Student: The target is a bacterial glutathione peroxidase: MSEEQKNDLPPDHLSVNPRSEHFNAEVLQRGVGIKFKDRVRTDIEEYSISEGWVRVQAGKTVDRKGQPLTIKLTGPVEAWYEDLGDNPPVAKKEG

The starting design is a 94-residue minibinder: HKLSKKEIIEMLKESLNFIKEAAKVVNKMKLSFREKIEKLISELEEFLKKKGLSKANIRLFANTMRYEAAAYVISPKAGRLAEKEFKEFLKRLQ

Predicted starting complex, target first:
């Protein structure tokens, strides 16, 4: 795997939640496309490629405590940067 | 147009200040707790769009503020605590 290809791959674990240690504004501002179980999703709040899960929005709003309502779904995850045009390098679990 | 780390931190501060000030008006509306938060985020998105930010950056700041807005709807005390915690979050970004 080339150095350029690694620099063009999203991280293994990413969250939009500022309370998460996996929040990364520089990554998020590029736009991150996510495919879960072969379906492109736009409702994903957090993912782990190596662990094979996502947290998805369970609605348009928040729970009674004001946190986005999410549920955890297990399955294969792939991610790519949206600022690289067509056919970007895809981060996915090997093996 | 990508924002620098400094610009991201300043926009996070500006977004929180926007939510804080907007909550003073939105809290007076006849809306449910959930609806007030949704209104705050919608108004933030329009504010950011008028500043000319990219779709990705609007999504970044709006999604981040979804995690912060509830405190300002709950009470002034909750808002002050959330702001203190947000400053700690900003330090981790630096």
């Amino acid at each position: 795997m080339s150095e350029e290809q690694k620099n063009d791959l999203p991280p293994d674990h990413l969250s939009v939640n500022p309370r998460s240690e996996h929040f990364n504004a520089e990554v998020l501002q590029r736009g991150v496309g996510i495919k879960f179980k072969d379906r492109v999703r736009t409702d994903i709040e957090e993912y782990s490629i190596s662990e094979g899960w996502v947290r998805v929005q369970a609605g348009k709003t928040v729970d009674r405590k004001g946190q986005p309502l999410t549920i955890k779904l297990t399955g294969p995850v792939e991610a790519w940067y949206e600022d690289l045009g067509d056919n970007p390098p895809v981060a996915k679990k090997e093996g | 147009h990508k924002l620098s780390k400094k610009e991201i931190i300043e926009m996070l501060k500006e977004s929180l200040n926007f939510i804080k000030e907007a909550a003073k008006v939105v809290n007076k509306m006849k809306l449910s707790f959930r609806e007030k938060i949704e209104k705050l985020i919608s108004e933030l998105e329009e504010f950011l769009k008028k500043k000319g930010l990219s779709k990705a950056n609007i999504r970044l700041f709006a999604n981040t503020m979804r995690y912060e807005a509830a405190a300002y709807v709950i009470s002034p005390k909750a808002g002050r605590l959330a702001e203190k915690e947000f400053k700690e979050f900003l330090k981790r970004l630096q």

How does it sit on the target?

Tutor: The structures and every shift in binding are computed, not measured. Binder helix 3 supplies most of the interface. Its Leu60 rests against target Phe23, Ala25 and Leu28, while its Tyr67 lies along the target loop around Pro18 and hydrogen-bonds to target Glu45. Binder Glu68 and Glu85 both form salt bridges with target Arg19.

Student: What does the binder edit Arg59Leu do in helix 3?

Tutor: It is predicted to be neutral against the parent, meaning the best design so far. Arginine forms a salt bridge with target Glu82, whereas leucine finds no lasting partner, so the bridge seems dispensable. The parent stays.

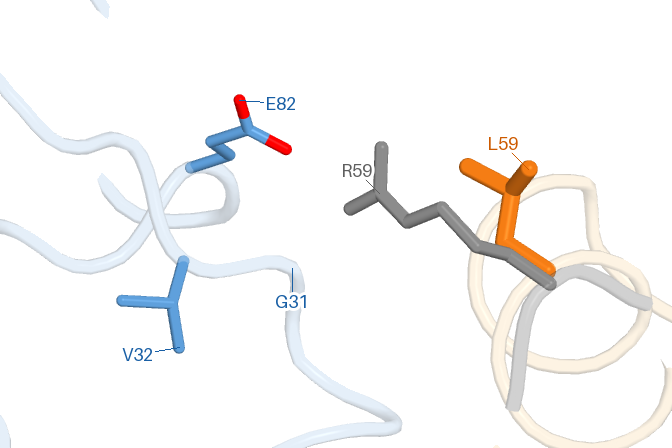
Arg59Leu near target Gly31, Val32 and Glu82, with the old side chain gray, the new one orange and target residues blue. The close-ups each come from a single predicted structure, whose polar contacts are dashed; the text goes by what most predictions agree on, which may be fewer bonds.

Student: And Ile37Val, in helix 2?

Tutor: Computed binding is about level, so isoleucine stays. Valine, one carbon smaller, loses the contact with target Val62, which apparently contributes little.

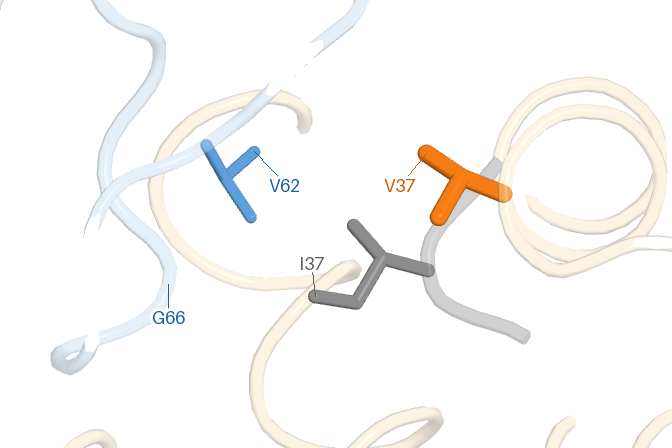
Ile37Val beside target Val62 and Gly66.

Student: What about an aromatic ring, with Arg59Tyr?

Tutor: That is expected to reduce affinity greatly. The parent's bridge to target Glu82 gives way to a complex that cannot be modelled reliably. Since leucine loses that bridge harmlessly, the ring's bulk or shape is the likelier problem.

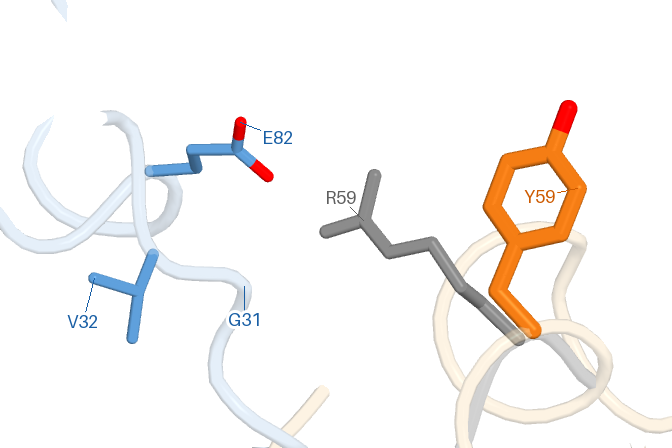
Arg59Tyr laid onto the parent's pose, near target Gly31, Val32 and Glu82.

Student: How does the charge reversal Arg66Glu fare in helix 3?

Tutor: Computed binding goes down sharply. Arginine lies against target Pro68, but the variant has no dependable placement. Repulsion from nearby target Glu45 is one possible cause.

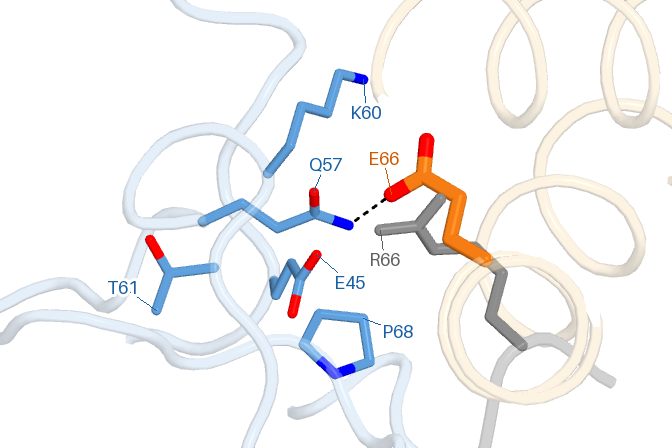
Arg66Glu with target Glu45, Lys60 and Pro68.

Student: And Glu68Asp, which keeps the charge?

Tutor: It is predicted to be deleterious. Aspartate still pairs with target Arg19, but the binder shifts and trades several contacts, losing that between its Leu60 and target Ala25. Perhaps the shorter side chain holds the bridge only by pulling helix 3 out of place.

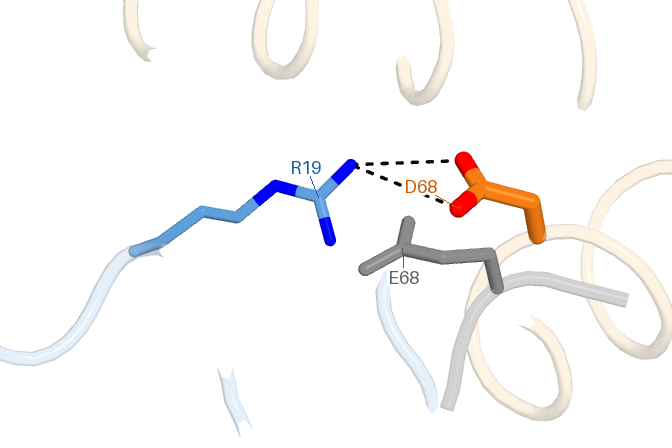
Glu68Asp and target Arg19, with the old binder laid onto the new pose.

Student: What happens with Ala56Met, earlier in that helix?

Tutor: It is expected to reduce affinity severely. Alanine only grazes target Gln29 and Gly31, and with methionine the binder's position becomes uncertain. There may be no room for a long side chain.

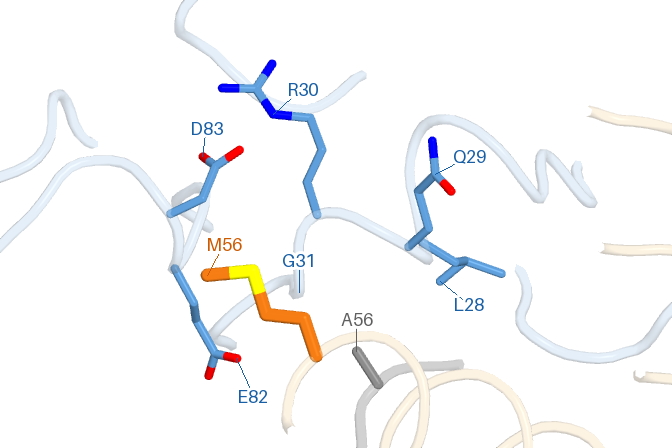
Ala56Met near target Gln29, Gly31 and Glu82.

Student: And an uncharged replacement, Arg66Met?

Tutor: Computed binding goes down, though less than with glutamate, and the starting design remains the parent. Methionine could in principle cover target Pro68 as arginine does, yet no reliable arrangement emerges. Both trials together suggest that the positive charge matters.

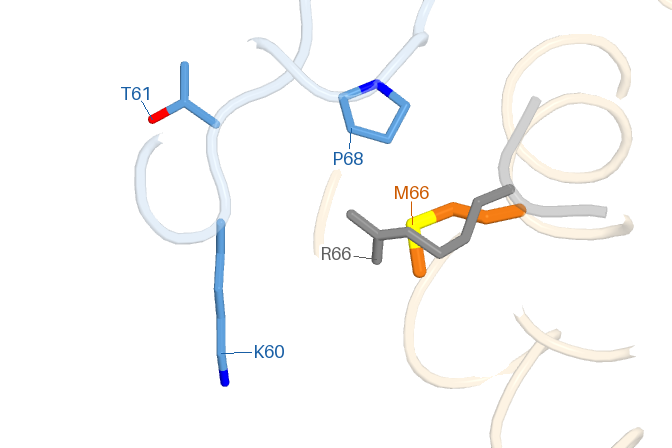
Arg66Met beside target Lys60, Thr61 and Pro68.

Student: What does Asn57Gln do in helix 3?

Tutor: It is expected to enhance affinity greatly, and this variant becomes the parent. Asparagine hardly reaches target Gln29, while glutamine both hydrogen-bonds to it and lies against it. The extra methylene probably brings the amide within range. Binder Leu60 also gains contact with target Gln29, although binder Arg66 leaves target Pro68.

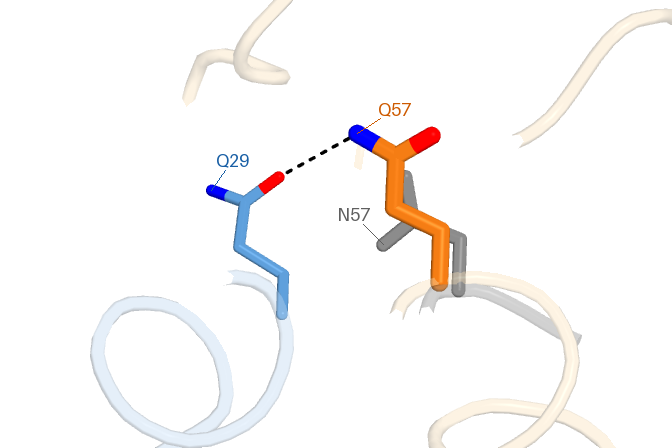
Asn57Gln beside target Gln29.

Student: How about Val25Ile, in helix 1?

Tutor: It is predicted to be neutral and is not kept. Neither side chain has a stable contact with the target, so the added carbon has nothing there to cover.

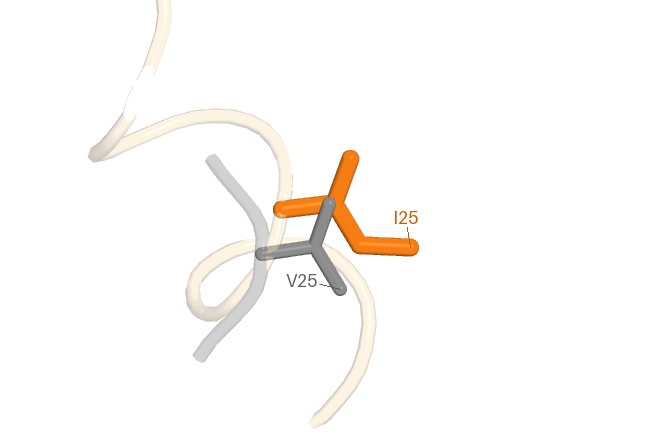
Val25Ile, with no target residue close enough to draw.

Student: And Glu85Asp, in helix 4?

Tutor: Computed binding hardly moves, so glutamate stays. The salt bridge to target Arg19 fades to a glancing touch, and binder Tyr67 loses its backbone hydrogen bond with target Gln67. Binder Glu68 also pairs with that arginine, which may cushion the loss.

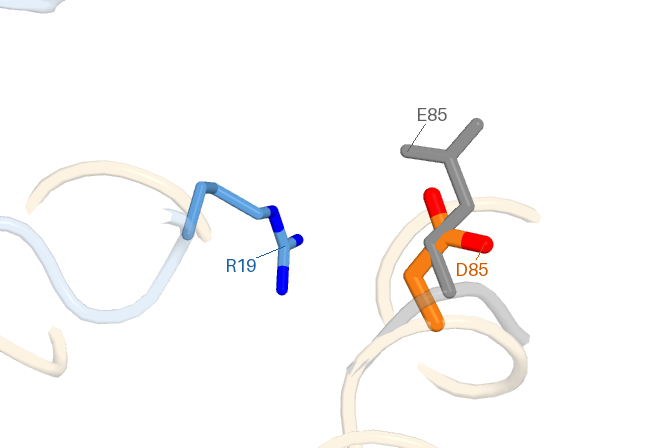
Glu85Asp beside target Arg19.

Student: What about Glu88Ala, a turn further along?

Tutor: Affinity is expected to stay much the same, and the parent stands. Neither residue engages the target consistently, so this charge appears unimportant to the interface.

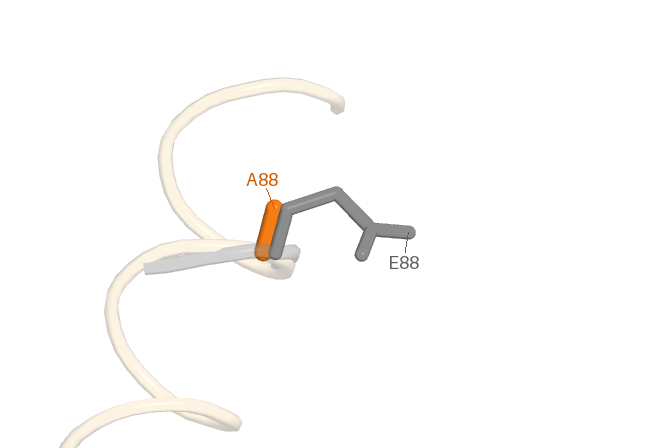
Glu88Ala, with no target residue near enough to show.

Student: What comes of Ala70Pro, in helix 3?

Tutor: It is predicted to be beneficial and is carried forward. Both residues sit against target Gly66. Proline often disrupts helices, but here its ring may fit the exposed glycine backbone or stiffen the local structure. The contacts do not explain the gain: binder Leu93 loses target Phe23, and binder Lys2 approaches the like-charged target Arg30.

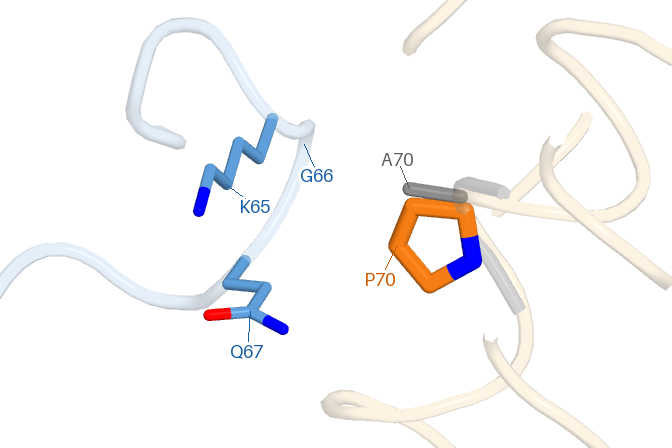
Ala70Pro with target Lys65, Gly66 and Gln67.

Student: And Tyr67Thr, in the same helix?

Tutor: Computed binding goes down, so tyrosine stays. Threonine keeps the contacts with target Asn17 and Pro18 and the backbone hydrogen bond with target Gln67. It loses the packing against target Gln67 and Pro68 and the hydrogen bond to target Glu45. New contacts elsewhere apparently cannot replace the ring's breadth and its far-reaching hydroxyl.

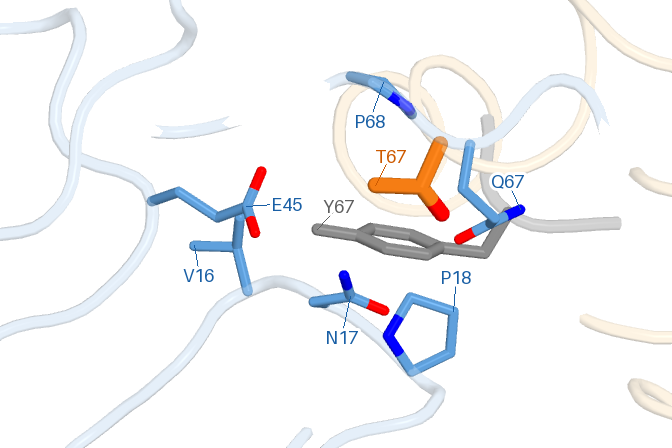
Tyr67Thr among target Asn17, Pro18, Glu45, Gln67 and Pro68.

Student: What does Glu68Tyr do next door?

Tutor: It is expected to enhance affinity and joins the parent. The salt bridge to target Arg19 is exchanged for packing against target Pro18, and binder Leu93 regains target Phe23. Aromatic faces pair well with proline rings, which may be worth more than a second bridge to the same arginine.

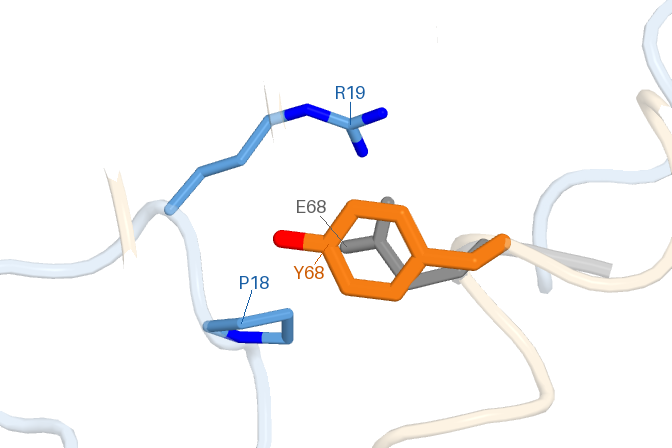
Glu68Tyr beside target Pro18 and Arg19.

Student: How does Glu85Gln fare on that parent?

Tutor: It is predicted to be neutral and is not adopted. A hydrogen bond to target Arg19 replaces the salt bridge. Even with binder Glu68 gone, a negative charge here seems optional.

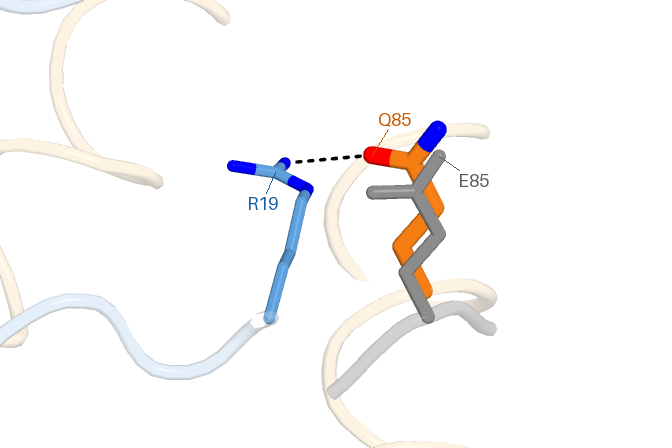
Glu85Gln beside target Arg19.

Student: And Phe33Arg, in helix 2?

Tutor: Computed binding is essentially unchanged, and phenylalanine stays. Its ring rests on target Gly66, whereas arginine merely brushes target Arg64. As at binder position 37, a helix 2 contact seems to count for little.

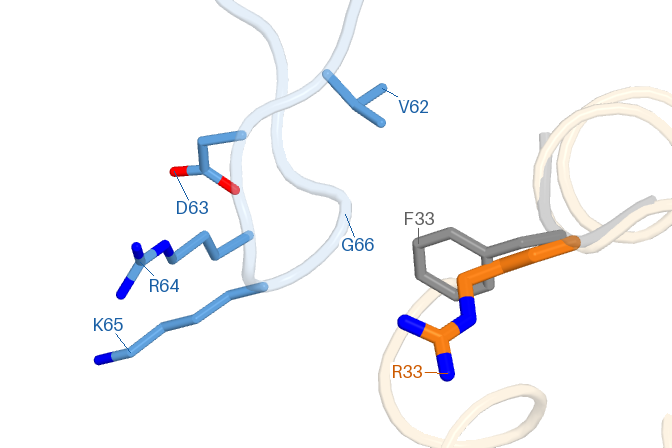
Phe33Arg along the target stretch from Val62 to Gly66.

Student: What about the reversion Gln57Asn?

Tutor: It is predicted to be deleterious, so glutamine stays. The hydrogen bond and packing with target Gln29 dwindle to a faint touch, supporting the idea that the amide needs the longer reach.

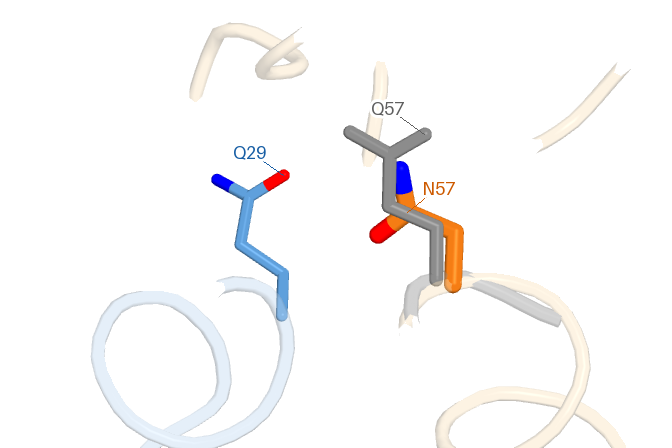
Gln57Asn beside target Gln29.

Student: Which design ranks highest overall?

Tutor: The Asn57Gln/Glu68Tyr/Ala70Pro variant, which is predicted to bind far better than the start and has a confidently modelled interface. Its sequence is: HKLSKKEIIEMLKESLNFIKEAAKVVNKMKLSFREKIEKLISELEEFLKKKGLSKAQIRLFANTMRYYAPAYVISPKAGRLAEKEFKEFLKRLQ

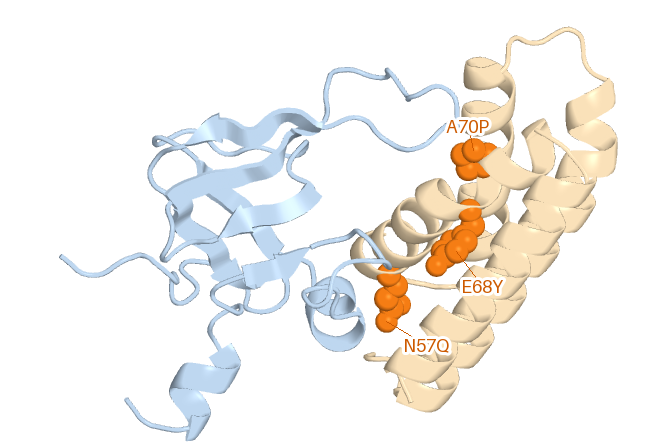
The final complex, with the target pale blue, the binder pale orange and side chains that differ from the start as orange spheres.

Student: So what does this target want from a binder?

Tutor: The predictions favor an interface carried by binder helix 3. They prefer Gln57, an amide long enough to reach target Gln29; Tyr67, spanning target Pro18, Pro68 and Glu45; Tyr68, another ring against target Pro18; and Pro70 against target Gly66. Binder Leu60, Phe89 and Leu93 cover target Phe23 with nonpolar side chains, though no trial tests them.

On the binder, the predictions also favor keeping Ala56 small and Arg66 positive, and avoiding tyrosine at 59, asparagine at 57, threonine at 67 and aspartate at 68. The salt bridges from positions 59 and 85 and the helix 2 contacts from 33 and 37 can each be given up at little predicted cost.